The site on this target, PTS sugar transporter subunit IIA, sets acidic and neutral polar side chains among hydrophobic ones on a mostly helical surface. A binder must cover the nonpolar patches while compensating the polar groups for the water they lose. Here the binder is a 112-residue nanobody, numbered sequentially rather than by an antibody scheme. All structures and effects come from a predictive model, with no binding measured.

Target sequence: MLNDWLNADHIQLCDQVTDWQEAVTLSAQPLLQRGVITADYLTAIFQQHQALGPYYVLAPGIAMPHARPEEGAKALGLSLLKINQGVHFQSEDNDPVFVVVMLSAPDSSSHIDMISQLACSAAGDFA

Starting nanobody, the first working design: EVQLVESGGGLVQAGGSLRLSCVASGIIVSTSPLAWYRQPPGNERDWVATIIGSRLFYADSVKGRFTVSRDNAKNTLYLQMNSLEPEDTATYYCWDPRSQIWGQGTLVTVSS

Predicted complex (target, then binder):
């Protein structure tokens, strides 16, 4: 499940980042390095955040950035970035964010399954 | 307002070296996350490298051959490319994720 999608090379720890753009950029690097996402995937996340606000910040302290599969998700994958001091993602209810989980799923059904499993895990496992 | 201008591309033989430059205006290179991408002829744009603070990230295909650095006094990002292969032939772009601005690109051609 989640352990199948996430390995040690996809986990990053840092004390601080300057802003949400840096956090999202940093979280994307393991997935870019492995060819899991394309450059367009990251661009789509930024454009959608500008248009819709932080649509992917749906739980206290956790951001789950993602775009649609056709926008550049090549394979299933996750990355996790822990930010000890937190960073604001412009969310009224869920800031500051301490954990960024970038999601990639190459089709809509895998995308929905991944978000559902993360929502269950976030409710119990991330603090 | 943000501009990124690449230069240093050209024709080089396999095994050769080139250094690309990306001169920035409207941002501070020393404090900005910045990236190098490349687009091989007729193909999608591929990620090459990212610099965020003191952290450096490289695509597996370029690790050990390419090095990213900055010159803060010149507000310039560099890509040093060594041991070039024909597969490195592409237009190389720098990219600023905060502004989503791309440079115009500089063409690198590696002949065998």

## Candidate 1: p.Arg98His

In CDR3, p.Arg98His is predicted to diminish binding. Arg98 forms salt bridges with target Asp19 and Glu22 and lies against Gln21. Histidine, shorter and mostly uncharged, probably cannot replace those bridges, and the variant has no reliable placement.

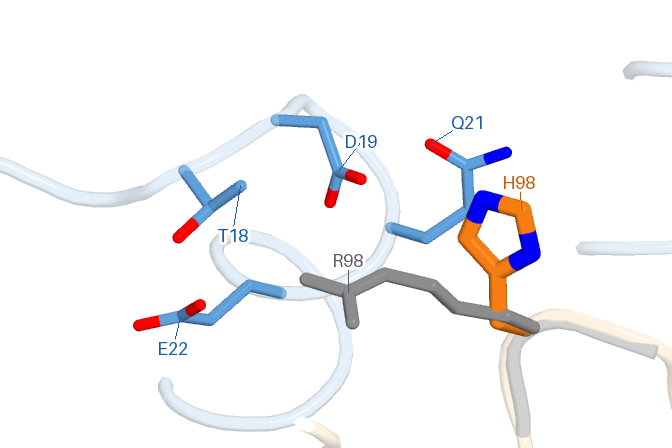
Substitution p.Arg98His, with the old side chain gray, the new one orange, and target Asp19, Gln21 and Glu22 blue. These views use one predicted model apiece and draw its polar contacts as dashes; some don't hold up in repeat predictions, and the text doesn't count them.

## Candidate 2: p.Ile28Ala

The CDR1 substitution p.Ile28Ala is predicted to be beneficial and enters the working design. Neither side chain touches the target consistently, so contacts do not explain the gain.

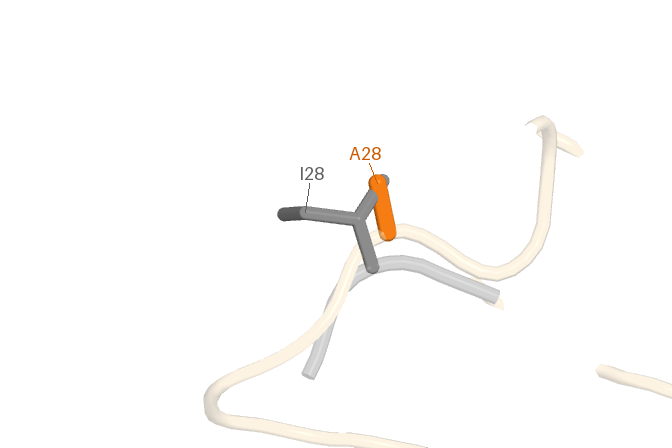
The site of p.Ile28Ala, with no target residue nearby.

## Candidate 3: p.Gly53Arg

In CDR2, p.Gly53Arg is predicted to boost binding and is carried forward. Where glycine has no stable contact, arginine hydrogen-bonds to target Thr18 and forms a salt bridge with Glu22. Binder Arg55 also gains hydrogen bonds to target Gln12 and the Leu13 backbone. A long, positive side chain seems to suit this acidic region.

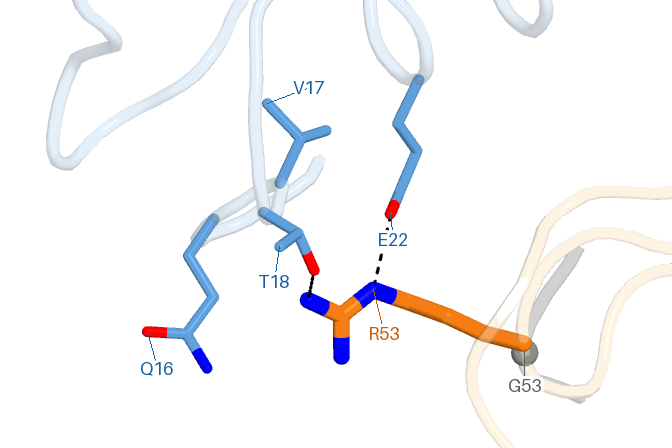
Substitution p.Gly53Arg beside target Thr18 and Glu22.

## Candidate 4: p.Ile52Glu

A strongly deleterious effect is predicted for p.Ile52Glu in CDR2. Isoleucine rests against target Glu22, Thr25 and Leu26, whereas glutamate touches only Glu22. Lost packing and repulsion between neighbouring carboxylates probably both contribute.

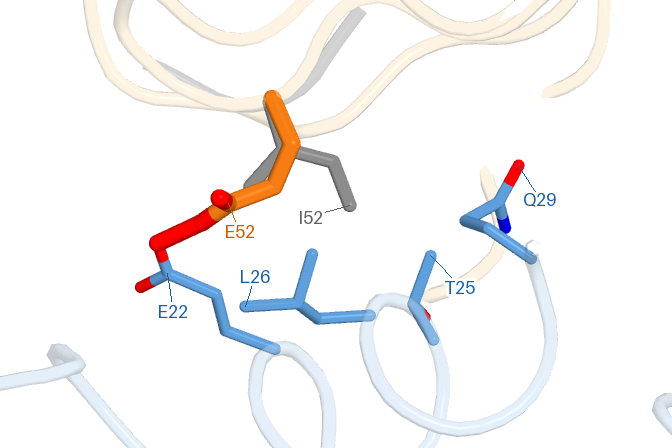
Substitution p.Ile52Glu with target Glu22, Thr25 and Leu26.

## Candidate 5: p.Pro33Thr

The CDR1 change p.Pro33Thr is predicted to diminish binding. Proline only grazes target Glu22. Threonine meets target Thr25, but binder Arg98 loses its bridge to Glu22. Proline's rigid ring may help shape the loop.

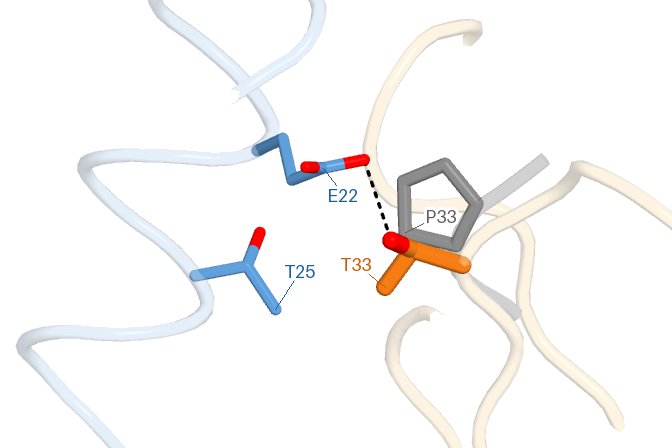
Substitution p.Pro33Thr near target Glu22 and Thr25.

## Candidate 6: p.Pro97Ile

In CDR3, p.Pro97Ile is predicted to be deleterious. Both residues contact target Thr25 and Phe46, but the links from binder Arg55 to target Gln12 and binder Arg98 to target Glu22 disappear. Branching near the backbone may shift how the nanobody sits.

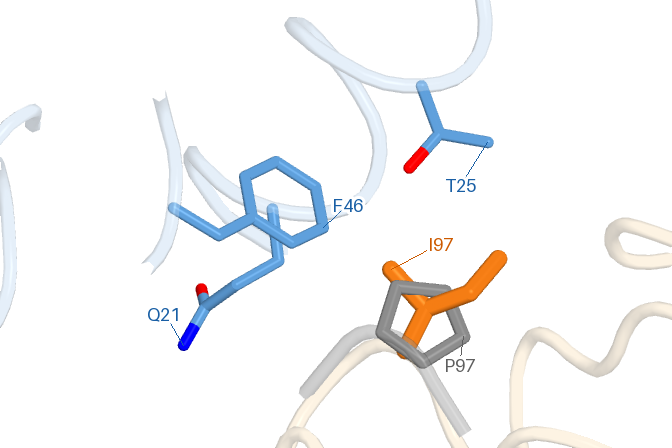
Substitution p.Pro97Ile with target Thr25 and Phe46.

## Candidate 7: p.Arg98Asn

Binding is predicted to diminish sharply with p.Arg98Asn. The model cannot place this variant with confidence. A short, neutral amide presumably offers no replacement for the salt bridges from CDR3 to target Asp19 and Glu22.

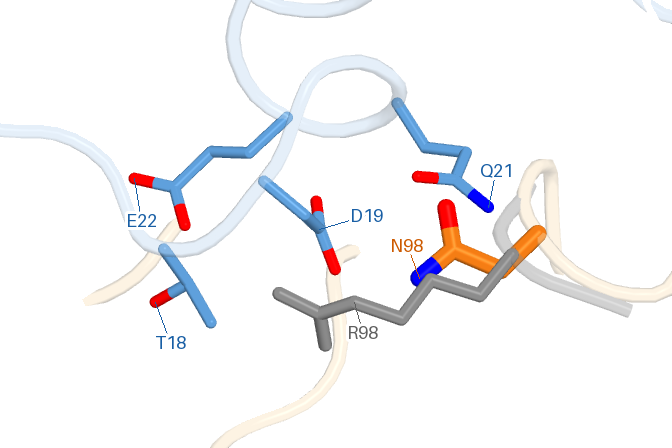
Substitution p.Arg98Asn beside target Asp19, Gln21 and Glu22.

## Candidate 8: p.Ser32Arg

The substitution p.Ser32Arg, in CDR1, is predicted to be deleterious. Neither residue holds a target contact, so the added charge finds no partner. Binder Arg98 loses its bridge to target Glu22, but the cause of the decline is unclear.

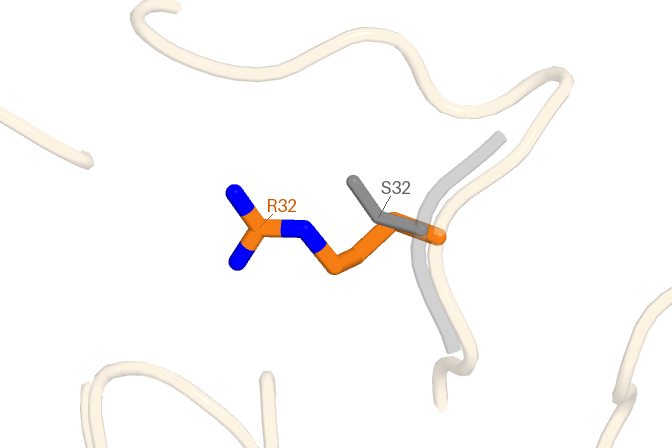
The site of p.Ser32Arg, with no target residue in range.

## Candidate 9: p.Pro97Arg

In CDR3, p.Pro97Arg is predicted to diminish binding greatly. The nanobody docks differently: instead of touching target Thr25 and Phe46, the new residue forms a salt bridge with target Asp113, hydrogen-bonds to Ser116 and lies against Gln117 and Cys120. The original, largely nonpolar spot probably accommodates a charge poorly.

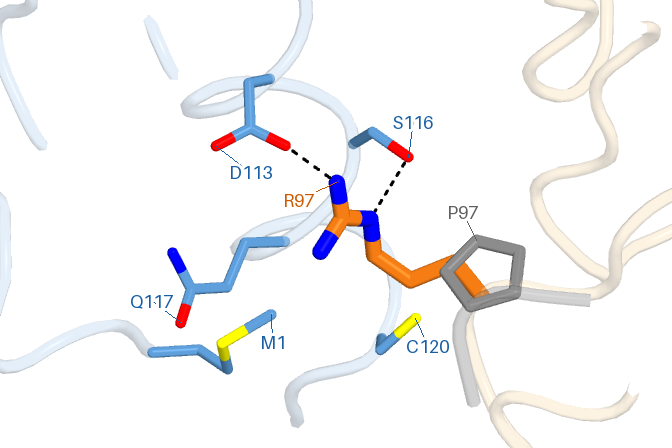
Substitution p.Pro97Arg near target Asp113, Ser116, Gln117 and Cys120, with the old binder overlaid on the new pose.

## Candidate 10: p.Ile52Leu

The CDR2 substitution p.Ile52Leu is predicted to be highly deleterious. Leucine keeps isoleucine's contacts with target Glu22, Thr25 and Leu26, so these do not explain the loss. The precise shape of the side chain may matter beyond its hydrophobicity.

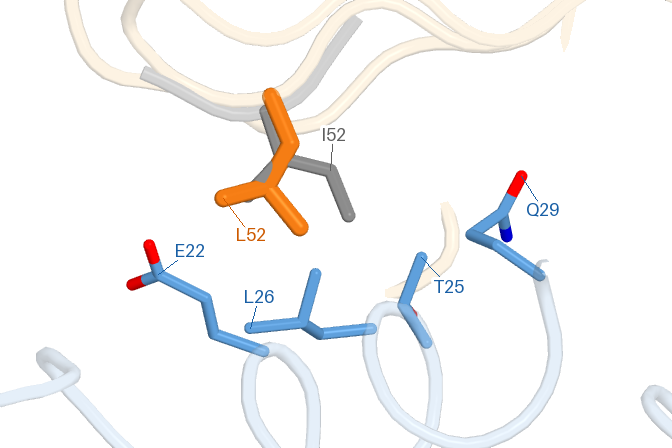
Substitution p.Ile52Leu against target Glu22, Thr25 and Leu26.

## Candidate 11: p.Thr50His

Diminished binding is predicted for p.Thr50His in CDR2. Histidine retains threonine's hydrogen bond and packing with target Gln29 and also reaches Thr25, which binder Pro97 no longer touches. The bulkier side chain may crowd its neighbour.

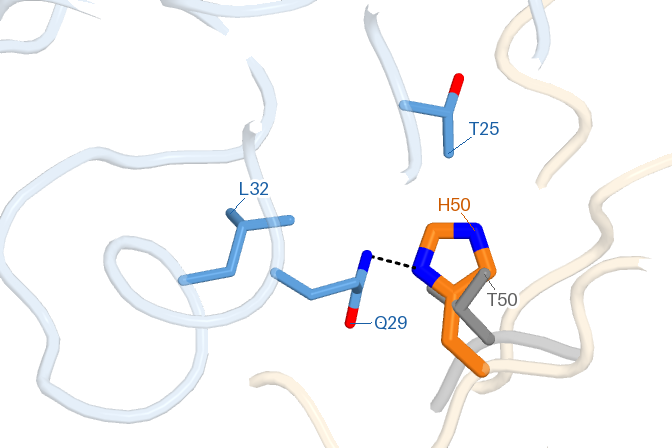
Substitution p.Thr50His with target Thr25, Gln29 and Leu32.

## Candidate 12: p.Pro97Met

In CDR3, p.Pro97Met is predicted to boost binding and joins the working design. Methionine keeps the contact with target Thr25 but not Phe46. Binder Pro33 now meets target Thr25, binder Trp95 trades target Phe46 for Ala39, and binder Gln100 hydrogen-bonds to target Thr43, while binder Trp47 leaves target Leu32. A flexible, unbranched, nonpolar side chain may let the surrounding interface settle more favorably.

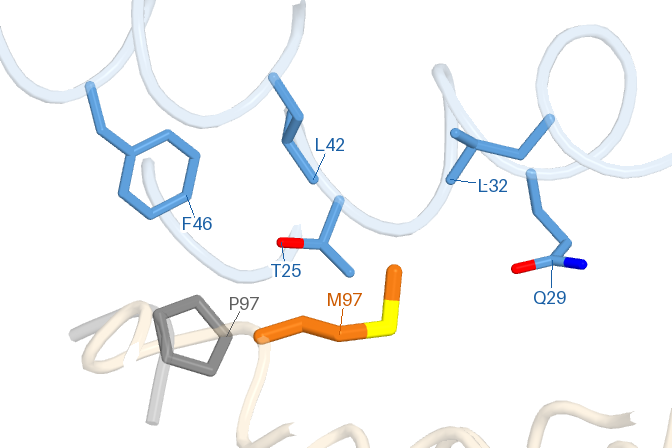
Substitution p.Pro97Met among target Thr25, Leu42 and Phe46.

## Candidate 13: p.Arg98His

On the updated working design, p.Arg98His is predicted to be strongly deleterious. Histidine still touches target Gln21 but makes neither salt bridge to Asp19 or Glu22, suggesting that this CDR3 position needs charge and reach.

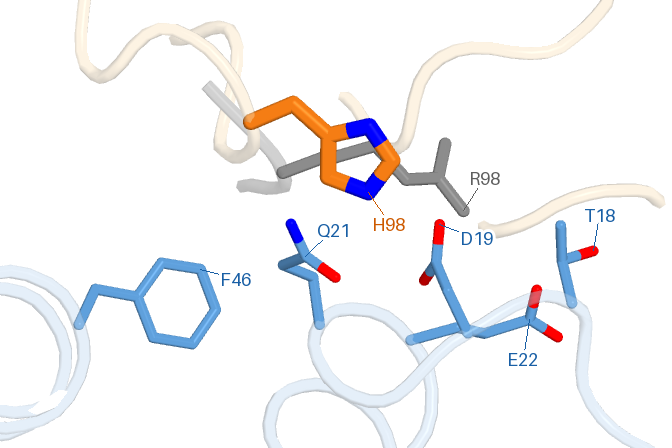
Substitution p.Arg98His near target Asp19, Gln21, Glu22 and Phe46.

## Candidate 14: p.Pro33Gln

The prediction for p.Pro33Gln in CDR1 is deleterious. The residue's contact moves from target Thr25 to Glu22, binder Tyr37 leaves target Ala39, and binder Arg98 loses its bridge to target Glu22. As with threonine, giving up proline's rigidity may be the cost.

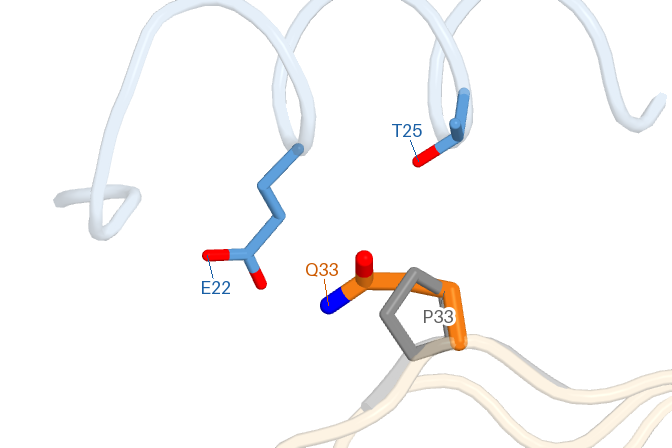
Substitution p.Pro33Gln beside target Glu22 and Thr25.

## Candidate 15: p.Ser99Gly

In CDR3, p.Ser99Gly is predicted to be roughly neutral and is not kept. Neither residue has a lasting target contact. Target Glu22 loses its packing with binder Arg53 and its bridge to binder Arg98, so losing that bridge alone may not explain the declines seen elsewhere.

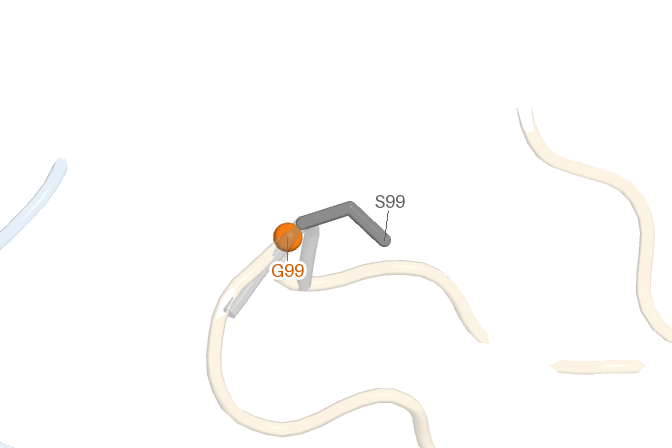
The site of p.Ser99Gly, with no target residue close by.

## Candidate 16: p.Met97His

The CDR3 change p.Met97His is predicted to diminish binding. Histidine touches target Leu42 and Phe46 as well as Thr25. Binder Trp47 regains target Leu32, while binder Trp95 loses target Ala39. Despite the added contacts, a rigid, polar ring seems to suit this patch less well than methionine.

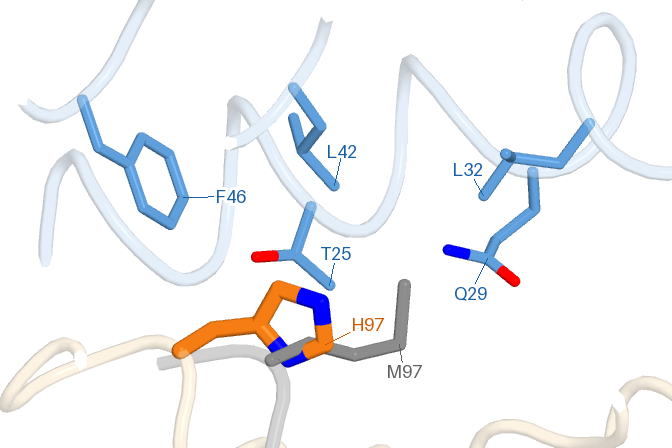
Substitution p.Met97His among target Thr25, Leu42 and Phe46.

## Candidate 17: p.Gln100Asn

With p.Gln100Asn in CDR3, binding is predicted to diminish markedly. Asparagine keeps the hydrogen bond to target Thr43 but loses Phe46, probably because it is one methylene shorter. The links from binder Arg55 to target Gln12 and binder Arg98 to target Glu22 also go.

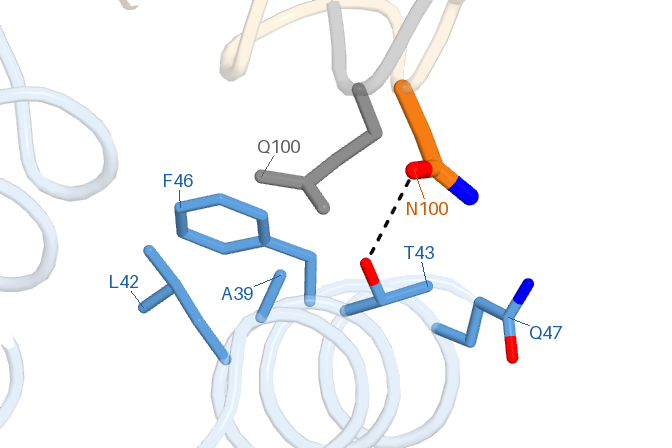
Substitution p.Gln100Asn with target Thr43 and Phe46.

## Candidate 18: p.Thr50Lys

In CDR2, p.Thr50Lys is predicted to be severely deleterious. Threonine hydrogen-bonds to target Gln29, whereas the lysine variant yields no dependable binding geometry. As with histidine, space may be limiting, and burying a charge could add to the cost.

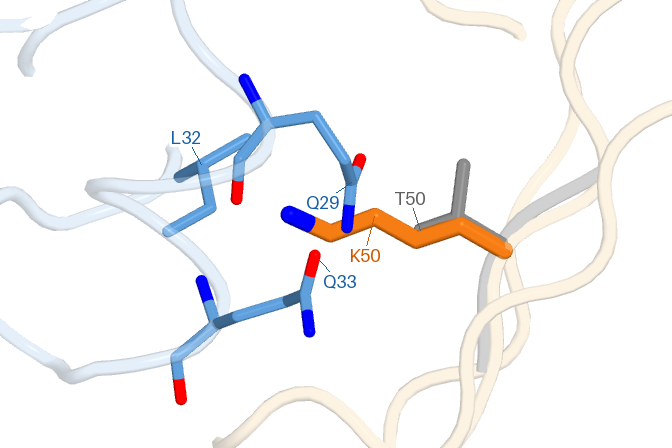
Substitution p.Thr50Lys overlaid on the earlier design's pose, with target Gln29, Leu32 and Gln33.

## The final design and the target's preferences

The best design is candidate 12, carrying p.Ile28Ala/p.Gly53Arg/p.Pro97Met. Together these substitutions are predicted to boost binding greatly over the start, with moderate confidence in the modelled interface.

Final sequence: EVQLVESGGGLVQAGGSLRLSCVASGIAVSTSPLAWYRQPPGNERDWVATIIRSRLFYADSVKGRFTVSRDNAKNTLYLQMNSLEPEDTATYYCWDMRSQIWGQGTLVTVSS

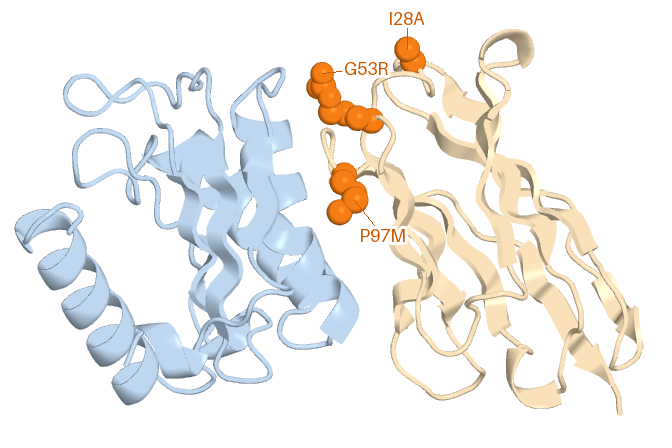
The final complex, with the target pale blue, the binder pale orange and the side chains that differ from the start as orange spheres.

The predictions favor arginines at binder positions 53 and 98, facing the acidic patch of target Asp19 and Glu22. Around target Thr25, Leu26 and Gln29, they favor isoleucine at binder position 52, a small hydrogen-bonding threonine at 50, proline at 33 and flexible, nonpolar methionine at 97. Glutamine is preferred at 100, where it spans target Thr43 and Phe46, and alanine at 28, outside the interface. Binder Tyr37, Trp47, Arg55, Phe57, Trp95 and Trp102 also make contacts, but no candidate varies them.

The predictions argue against an acid at binder position 52, long cations at 50 or 97, an unpartnered arginine at 32 and shorter side chains at 98 or 100. They also disfavor leucine for isoleucine at 52, so similar chemistry is no guarantee of a similar fit.